# Reading a Nanobody Interface, One Mutation at a Time

The target is a putative conserved secreted protein from unclassified Synechococcus.

Target sequence: MLALLASALVSLGEQDAWTNCLYNNKSIACRRQFLCTEAPCGVFKLEWIDGLSDVFTLQRPGVAKNVGFYSDSRGGEWMLRGYAGSFALKNLQNHNTIIFAMTLSQCRTSGLSDLCE

Starting binder, a nanobody: QVQLVESGGGSVQAGGSLRLSCAASGNIDSLFAVGWFRQAPGKEREGVAALIPFIESAYYADSVKGRFTVSLDNAKNTVYLQMNSLKPEDTALYYCAATNAFSLDGVLTEDYYDYWGQGTQVTVSA

Modelled complex:
Amino acid sequence: MLALLASALVSLGEQDAWTNCLYNNKSIACRRQFLCTEAPCGVFKLEWIDGLSDVFTLQRPGVAKNVGFYSDSRGGEWMLRGYAGSFALKNLQNHNTIIFAMTLSQCRTSGLSDLCE
Amino acid sequence: QVQLVESGGGSVQAGGSLRLSCAASGNIDSLFAVGWFRQAPGKEREGVAALIPFIESAYYADSVKGRFTVSLDNAKNTVYLQMNSLKPEDTALYYCAATNAFSLDGVLTEDYYDYWGQGTQVTVSA
């Protein structure tokens, strides 16, 4: 617990601005925060405008360059896929989906830079 | 580069059905969206239906809602447009198009699509 908080504090100086996101194909604002001190960054937080948040941790890369497999803090397993201008997450257990916008410029300077389209 | 090949066009009487296919040369899951567009003689090309394969979400123009269904066969790397209850107004050259670029505003807006097939003709007689 304390080690996670210390690690998160070093990388938390750069919360992204609120942007348009989709949760189960419904619009809701969200923002990202990468929780690493160096690239490649396998840990990021999504904060929703309603005050909820999720932390996603990379477990393994996908076969395709723009794919990674992530876990959330509740044991959910997700596939993340990069597109031009966005990333999509699909929960492999309950099939929930998330799309968040991320420009190529944002992506290249982010913890997802290995997955940019 | 993605290459798209449409098939399944033809002539039917009003009330009939056709199924169009769009075979993609690349992994269709790597595309953000696949769309169907149509152009009637003397008219601008318009969006008909679109699919976001990864999240399996489909979008339809109001003029075709309830009559057309877009679907995906990942194993065949093919998107289908099932067209039921066809009307003479559905007569057009139908195009498959694809993009790997995100758009919240316009999955049915042709300006967001980068890759296009040559089209397949659909003719619906009264």
């Amino acid at each position: 617990m304390l080690a996670l908080l210390a690690s998160a504090l070093v990388s938390l100086g750069e919360q992204d601005a609120w942007t348009n996101c989709l949760y189960n194909n419904k619009s809701i604002a969200c923002r990202r925060q990468f929780l690493c001190t160096e690239a490649p960054c396998g840990v990021f937080k999504l904060e929703w405008i309603d005050g909820l948040s999720d932390v996603f941790t990379l477990q393994r890369p996908g076969v395709a360059k723009n794919v990674g497999f992530y876990s959330d803090s509740r044991g959910g397993e997700w596939m993340l896929r990069g597109y031009a201008g966005s990333f999509a997450l699909k929960n492999l257990q309950n099939h929930n989906t998330i799309i968040f916008a991320m420009t190529l410029s944002q992506c290249r300077t982010s913890g997802l830079s290995d997955l940019c389209e | 580069q993605v290459q798209l090949v449409e098939s399944g066009g033809g002539s039917v009487q009003a009330g009939g059905s056709l199924r169009l296919s769009c075979a993609a040369s690349g992994n269709i899951d790597s595309l953000f969206a696949v769309g169907w567009f149509r152009q009637a003689p003397g008219k601008e090309r318009e969006g008909v239906a679109a699919l976001i394969p990864f999240i399996e979400s489909a979008y339809y123009a109001d003029s075709v809602k309830g009559r057309f269904t877009v679907s995906l066969d990942n194993a065949k790397n093919t998107v289908y447009l099932q067209m039921n209850s066809l009307k003479p107004e559905d007569t057009a050259l139908y195009y498959c198009a694809a993009t790997n670029a995100f758009s919240l505003d316009g999955v049915l807006t042709e300006d967001y699509y980068d890759y296009w097939g040559q089209g397949t003709q659909v003719t619906v007689s009264a």

Everything here, structures and binding outcomes alike, was computed; no binder was made or tested in a laboratory. Residues are numbered sequentially along each chain, not by an antibody scheme.

## Trial 1: F102I

Phe102 sits in the binder's CDR3. Its backbone hydrogen-bonds to the backbone of the target's Ala84, and its ring packs against the target's Gly85, Ser86, Ile99 and Ala101.

With F102I, the binder is expected to bind about as tightly as before, so the starting design remains the best design so far. Ile102 packs on the target's Tyr83, Ser86, Phe87 and Ile99, but the backbone bond to Ala84 is gone, as is one from the binder's Asp29 to Tyr83. The new greasy contacts may roughly offset these losses.

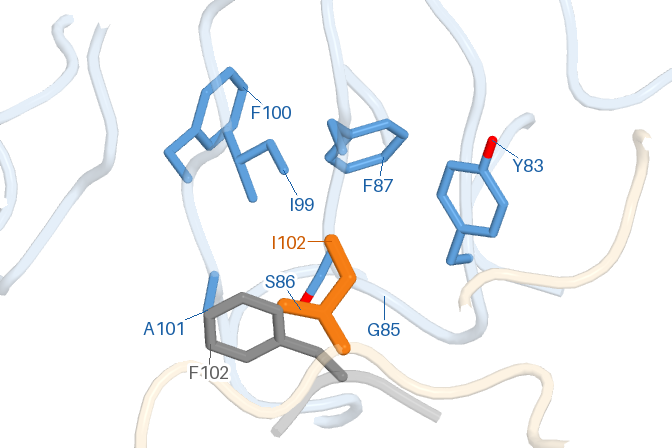
F102I in close-up, with the old side chain gray, the new one orange and the target's residues blue, including Tyr83, Ser86, Phe87 and Ile99. The close-ups each come from a single predicted structure, whose polar contacts are dashed; some don't hold up in repeat predictions, and the text doesn't count them.

## Trial 2: D29L + S30D + N100R + F102I

This trial returns to the starting design and changes four residues together. In CDR1, Asp29 makes a backbone hydrogen bond to the target's Tyr83, while Ser30 only grazes Arg81 and Tyr83. In CDR3, Asn100 pairs backbone to backbone with Ala84, and Phe102 makes the contacts described above.

When D29L + S30D + N100R + F102I is introduced into the best design so far, binding to the target is predicted to improve, and all four mutations are carried forward. Asp30 now forms a salt bridge with the target's Arg81, and Leu29 packs on that same residue. Arg100 and Ile102 make only slight contact. The new charge pairing is a likely contributor, but the four mutations can't be separated here.

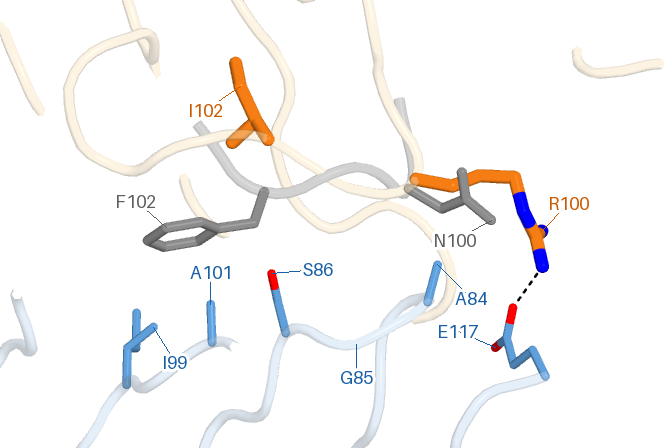
F102I and N100R in close-up, with the target's Ala84, Gly85, Ser86, Ile99, Ala101 and Glu117.

## Trial 3: A101K

Ala101, in CDR3, lies lightly against the target's Tyr83 and Ala84.

Put simply, A101K is predicted to make this binder stick to the target about as well as before, and it is not carried forward. Lys101 touches the same two residues just as lightly. Nearby, Ile102 gains packing on Tyr83, Ser86 and Phe87, while Leu29 loses a backbone hydrogen bond to Arg81. The long, charged side chain appears to find no partner of its own.

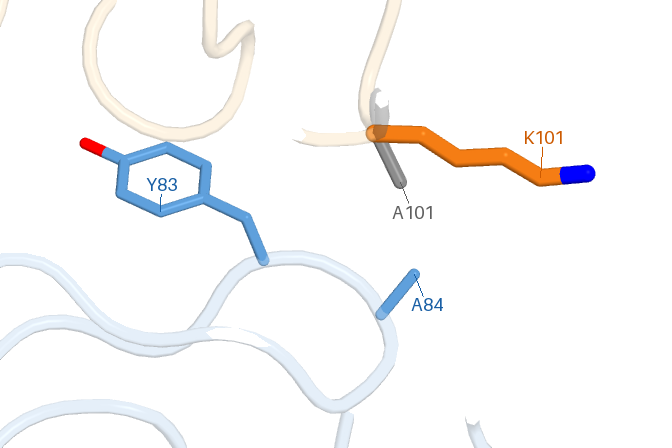
A101K in close-up, with the target's Tyr83 and Ala84.

## Trial 4: L31D

Leu31, in CDR1, makes only slight contact with the target's Tyr83.

With L31D, the binder is expected to bind more tightly, and the mutation joins the best design so far. Asp31 hydrogen-bonds to the target's Asn66 and forms a salt bridge with Arg81. Some neighboring contacts disappear, including Phe32's packing on Tyr83. The likely reason is charge: an acid suits the positively charged Arg81 better than a greasy leucine does.

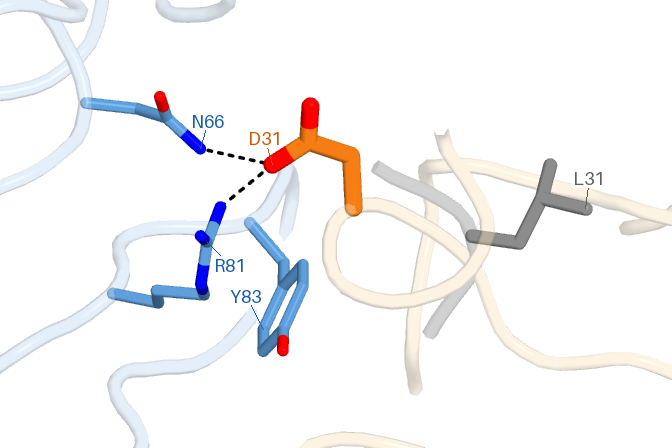
L31D in close-up, with the target's Asn66, Arg81 and Tyr83.

## Trial 5: F54G + I102T

Phe54, in CDR2, packs on the target's Met79, Arg81, Ala88 and Lys90, and its backbone hydrogen-bonds to Lys90. Ile102 packs on Tyr83 and makes backbone hydrogen bonds to Ala84 and Ser86.

When F54G + I102T is introduced into the best design so far, binding to the target is predicted to be weakened greatly, and the pair is dropped. The model does not settle on a reliable placement for this variant, so its new contacts can't be read. Glycine has no side chain with which to replace the phenylalanine's packing, which may matter, but the trial doesn't separate the two mutations.

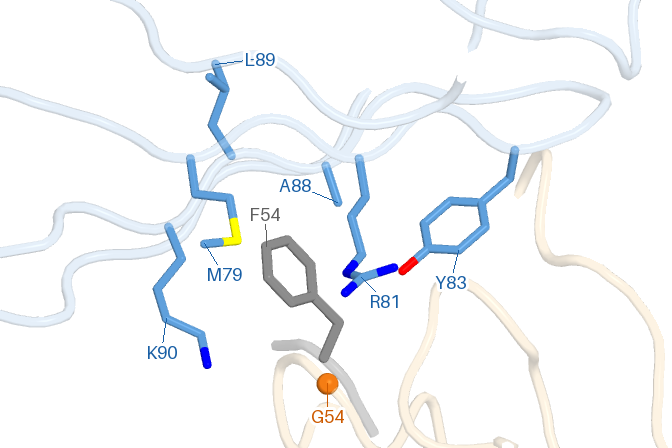
F54G laid onto the earlier design's pose, with the target's Met79, Arg81, Tyr83, Ala88, Leu89 and Lys90.

## Trial 6: L104S

Leu104, in CDR3, packs on the target's Ile99.

Put simply, L104S is predicted to make this binder stick to the target about as well as before, and the best design so far keeps its leucine. Ser104 hydrogen-bonds to the target's Asn20 and packs on Leu22. Nearby, Tyr59 gains a hydrogen bond to Asn25, while Ile102 loses its backbone bond to Ala84. The new polar contacts may compensate for the lost greasy surface.

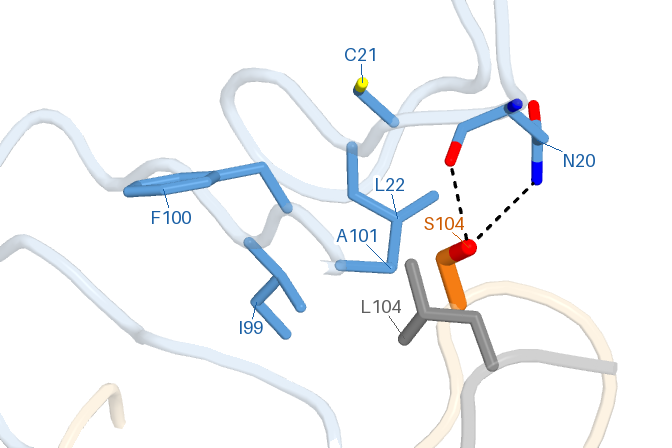
L104S in close-up, with the target's Asn20, Cys21, Leu22, Ile99, Phe100 and Ala101.

## Trial 7: F54W + R100L

Phe54 still packs on the target's Met79, Arg81, Ala88 and Lys90. Arg100, in CDR3, pairs backbone to backbone with Ala84 and packs on Leu115.

With F54W + R100L, the binder is expected to bind far less tightly, and neither mutation is kept. Again the modelled placement is too uncertain to interpret, so the contacts offer no explanation, and the trial alone can't say which mutation does the harm.

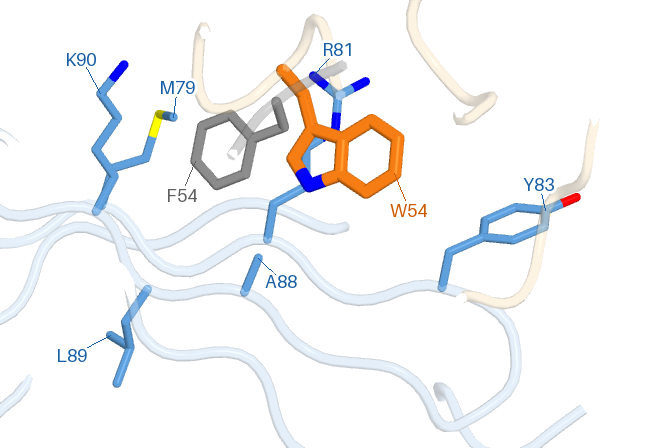
F54W in close-up, with the target's Met79, Arg81, Tyr83, Ala88, Leu89 and Lys90.

## Trial 8: F54W

Here the tryptophan is tried alone, in place of the same Phe54 and its packing on the target's Met79, Arg81, Ala88 and Lys90.

When F54W is introduced into the best design so far, binding to the target is predicted to be weakened, and Phe54 stays. Trp54 keeps every one of those contacts, along with the backbone hydrogen bond to Lys90, and adds packing on Leu89. The contact pattern therefore doesn't explain the loss; the larger ring system may simply fit less well.

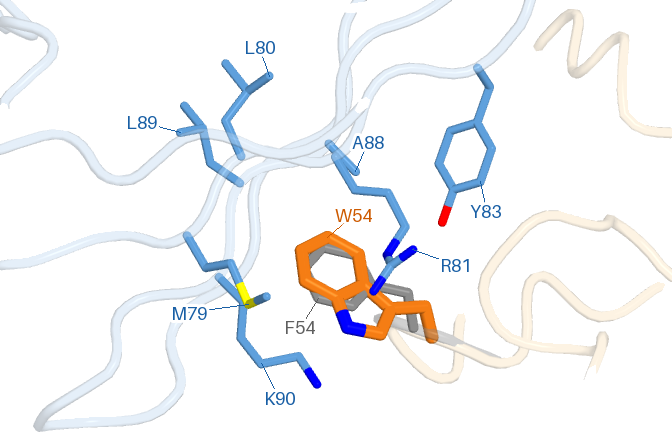
F54W in close-up, with the target's Met79, Leu80, Arg81, Tyr83, Ala88, Leu89 and Lys90.

## Trial 9: R100Y

Arg100 is now changed alone. It pairs through its backbone with the target's Ala84 and packs on Leu115.

Put simply, R100Y is predicted to make this binder stick to the target less tightly, so the arginine stays. Tyr100 makes the same two contacts as Arg100, and nothing in them accounts for the loss.

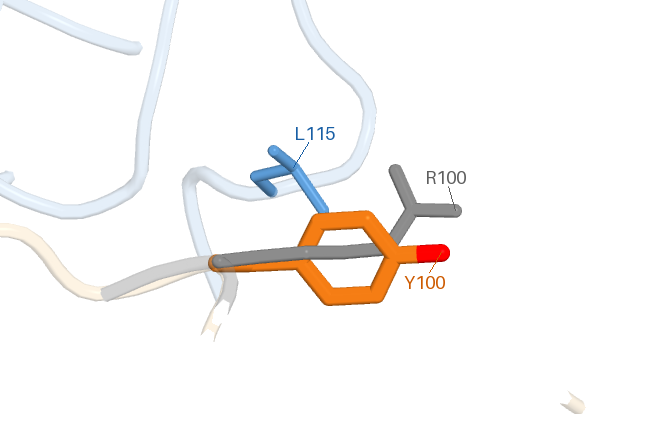
R100Y in close-up, with the target's Leu115.

## Trial 10: L104V + Y112D

Leu104 packs on the target's Ile99. Tyr112, also in CDR3, has no steady contact with the target.

With L104V + Y112D, the binder is expected to bind more tightly, and both mutations are carried forward. Val104 packs on the target's Asn20, Leu22, Ile99 and Phe100, while Asp112 still makes no steady contact. Elsewhere, Tyr59 hydrogen-bonds to Asn25, and the binder's Asp105 to Asn20. The compact, greasy valine may suit this patch, though its effect isn't isolated from that of Y112D.

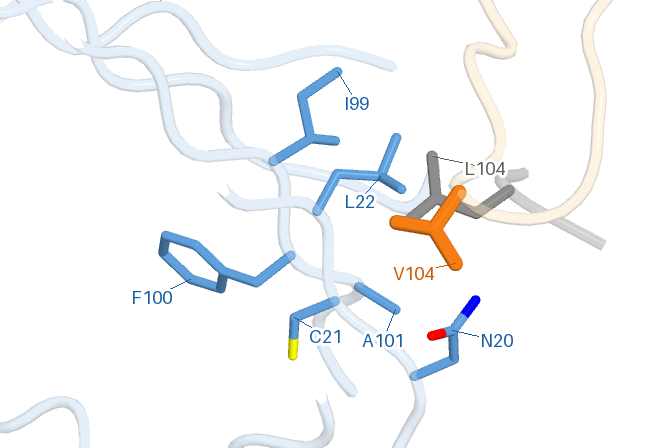
L104V in close-up, with the target's Asn20, Cys21, Leu22, Ile99, Phe100 and Ala101.

## Trial 11: F54Y

In the updated design, Phe54 packs on the target's Met79, Arg81, Tyr83, Ala88 and Lys90, with its backbone bonded to Lys90.

When F54Y is introduced into the best design so far, binding to the target is predicted to be weakened greatly, and the mutation is rejected. Tyr54 keeps most of the packing and its side chain gains a hydrogen bond to the backbone of Met79, but contact with Tyr83 is lost, as is Tyr59's hydrogen bond to Asn25. The added hydroxyl may be poorly tolerated in a largely greasy contact, though so large a drop is more than these changes readily explain.

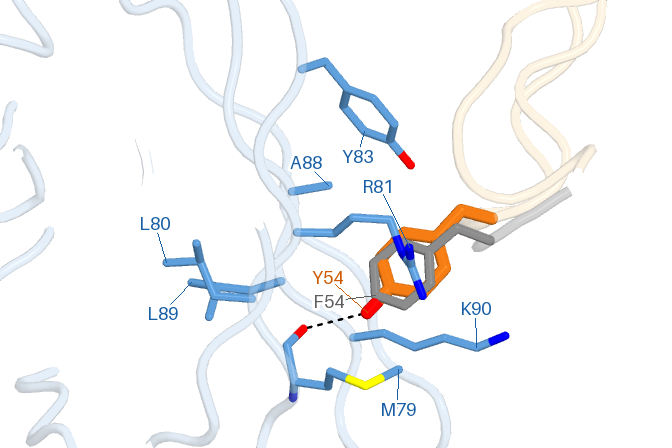
F54Y in close-up, with the target's Met79, Leu80, Arg81, Tyr83, Ala88, Leu89 and Lys90.

## Trial 12: D31N + R100V + A101M + V104F

Asp31 hydrogen-bonds to the target's Asn66 and forms a salt bridge with Arg81. Arg100 pairs through its backbone with Ala84, which Ala101 touches lightly. Val104 packs on Asn20, Leu22, Ile99 and Phe100.

Put simply, D31N + R100V + A101M + V104F is predicted to make this binder stick to the target far less tightly, and none of the four is kept. Asn31 still hydrogen-bonds to Asn66 and Arg81, Val100 keeps the backbone pairing, Met101 packs on Ala84, and Phe104 packs on Asn20, Leu22, Ile99 and Ala101. Asparagine lacks the charge needed for a salt bridge, which may contribute, but the blame can't be divided among the four.

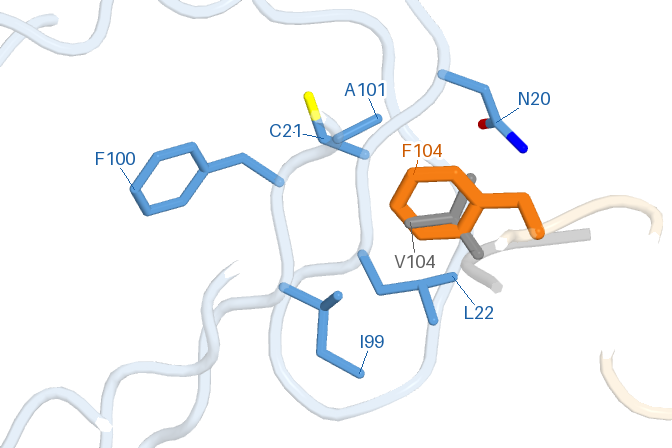
V104F in close-up, with the target's Asn20, Cys21, Leu22, Ile99, Phe100 and Ala101.

## Trial 13: D30G

Asp30 packs on the target's Arg81, forms a salt bridge with it, and makes a backbone hydrogen bond to Tyr83.

With D30G, the binder is expected to bind less tightly, so Asp30 stays. Gly30 keeps only the backbone bond to Tyr83. Losing the negative charge opposite Arg81 is the likely reason.

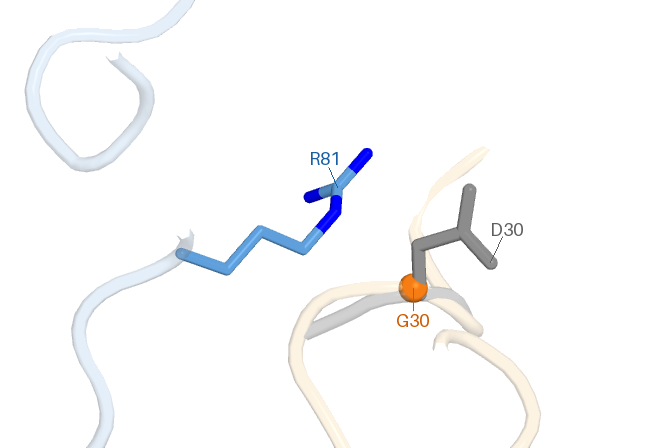
D30G in close-up, with the target's Arg81.

## Trial 14: R100G + V104D

Arg100 pairs through its backbone with the target's Ala84, and Val104 packs on Asn20, Leu22, Ile99 and Phe100.

When R100G + V104D is introduced into the best design so far, binding to the target is predicted to be weakened greatly, and the pair is set aside. No trustworthy placement emerges from the model. A charged aspartate is a poor match for greasy neighbors such as Leu22 and Ile99, which may be part of the cause, but R100G could also contribute.

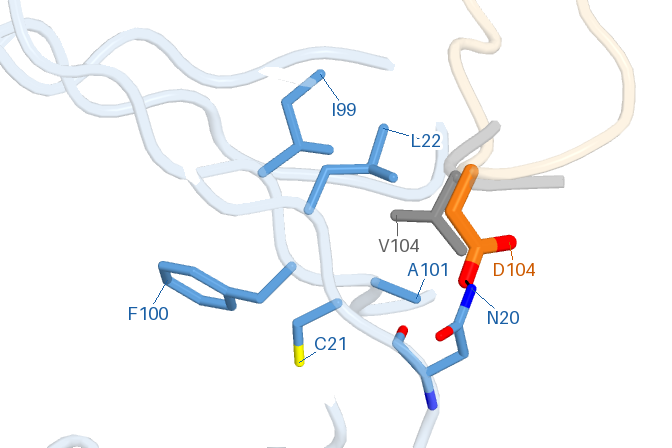
V104D in close-up, with the target's Asn20, Cys21, Leu22, Ile99, Phe100 and Ala101.

## Trial 15: I55L

Ile55, in CDR2, packs on the target's Thr97 and Ile99.

Put simply, I55L is predicted to make this binder stick to the target about as well as before, and the isoleucine is retained. Leu55 keeps both contacts and adds Ala88. The two side chains are similar in size and greasiness, which probably explains the small effect.

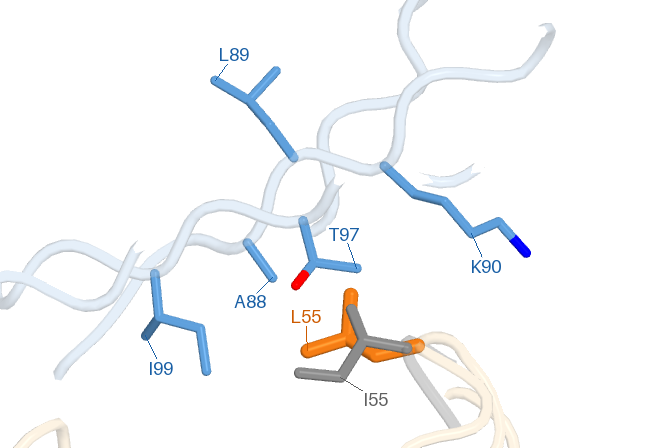
I55L in close-up, with the target's Ala88, Leu89, Lys90, Thr97 and Ile99.

## Trial 16: F32R

Phe32, in CDR1, makes only light contact with the target's Tyr83.

With F32R, the binder is expected to bind less tightly, and the mutation is not adopted. Arg32 touches Tyr83 just as lightly, but the neighboring Asp30 loses its salt bridge to and packing on the target's Arg81, along with its backbone bond to Tyr83. A second positive charge nearby may disturb the pairing between Asp30 and Arg81.

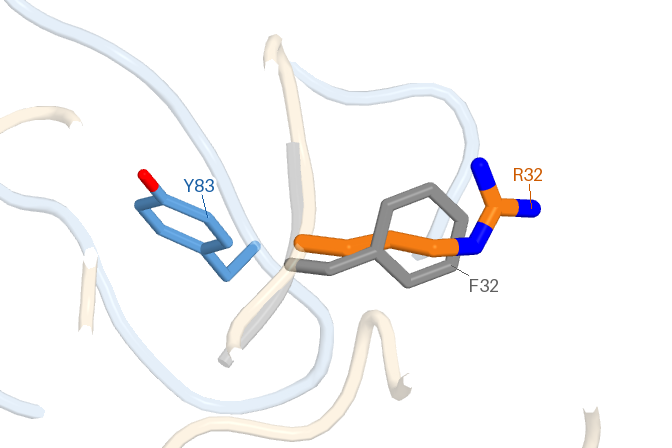
F32R in close-up, with the target's Tyr83.

## Trial 17: F54A

Phe54 packs on the target's Met79, Arg81, Tyr83, Ala88 and Lys90, and its backbone bonds to Lys90.

When F54A is introduced into the best design so far, binding to the target is predicted to be weakened greatly, and Phe54 stays. Ala54 packs only on Arg81, the binder shifts in its modelled placement, and Asp30 loses its contacts with Arg81 and Tyr83. Alanine is probably too small to fill the phenylalanine's role.

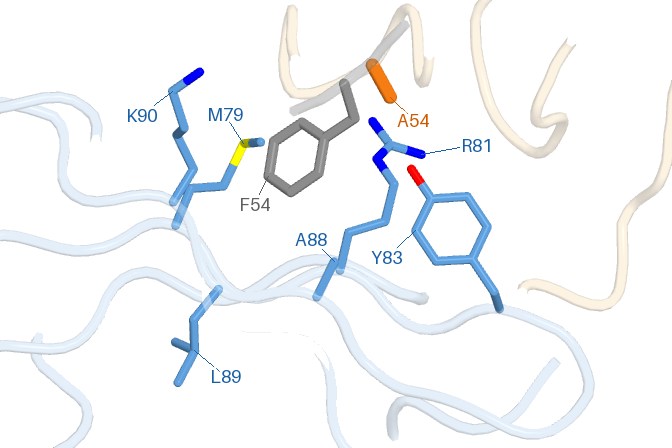
F54A in close-up, with the target's Met79, Arg81, Tyr83, Ala88, Leu89 and Lys90.

## Trial 18: D31L

Asp31 hydrogen-bonds to the target's Asn66 and forms a salt bridge with Arg81.

Put simply, D31L is predicted to make this binder stick to the target far less tightly, and Asp31 is kept. Leu31 only grazes Tyr83. Phe32 gains packing on Tyr83 and Ile99, but Asp30 loses its packing on Arg81 and its backbone bond to Tyr83. Leucine can't replace the lost charge, the likeliest reason for the drop.

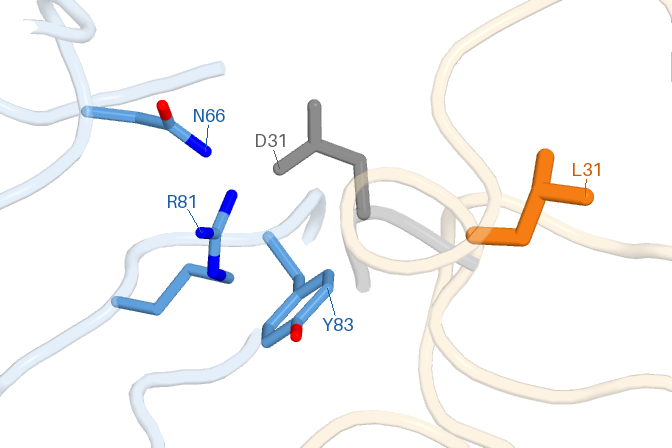
D31L in close-up, with the target's Asn66, Arg81 and Tyr83.

## The final design

The best design overall is the one reached with L104V + Y112D. Relative to the starting nanobody it carries D29L, S30D, L31D, N100R, F102I, L104V and Y112D, and it is predicted to bind far more tightly. Its modelled interface is held with moderate confidence.

Final binder sequence: QVQLVESGGGSVQAGGSLRLSCAASGNILDDFAVGWFRQAPGKEREGVAALIPFIESAYYADSVKGRFTVSLDNAKNTVYLQMNSLKPEDTALYYCAATRAISVDGVLTEDDYDYWGQGTQVTVSA

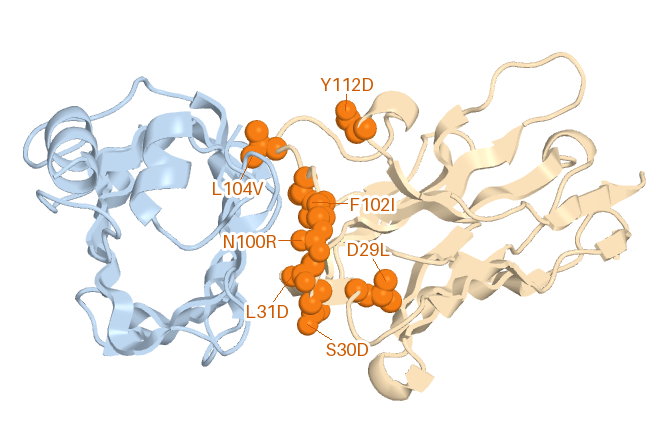
The whole final complex, with the target pale blue, the binder pale orange, and the side chains that differ from the start shown as orange spheres.

## What this target wants from a binder

The predictions favor negative charge in CDR1, facing the target's Arg81. Aspartate at 31 is the clearest case: introducing it helps, and reverting it to leucine costs a great deal. Aspartate at 30 also earns its place, since glycine there is worse. Arginine at the neighboring position 32 is best avoided.

In CDR2, position 54 calls for phenylalanine. Tryptophan is worse, and tyrosine and alanine are far worse, so neither aromaticity nor retained contacts are enough. Position 55, beside Thr97 and Ile99, accepts isoleucine or leucine about equally.

CDR3 needs more cautious reading. At 104, facing Asn20, Leu22, Ile99 and Phe100, valine appears in the best design, but it arrived with Y112D. Serine matched leucine there in an earlier background, while phenylalanine and aspartate appeared only in combinations that failed badly in the predictions. At 100, arginine is favored over tyrosine, for reasons the contacts don't reveal. At 102, isoleucine did about as well as phenylalanine in the starting design; threonine was tried only alongside F54G. Position 101 tolerates lysine without benefit.

The predictions therefore favor keeping Phe54 and both CDR1 aspartates, and varying CDR3 one position at a time to settle what the combined mutations leave open.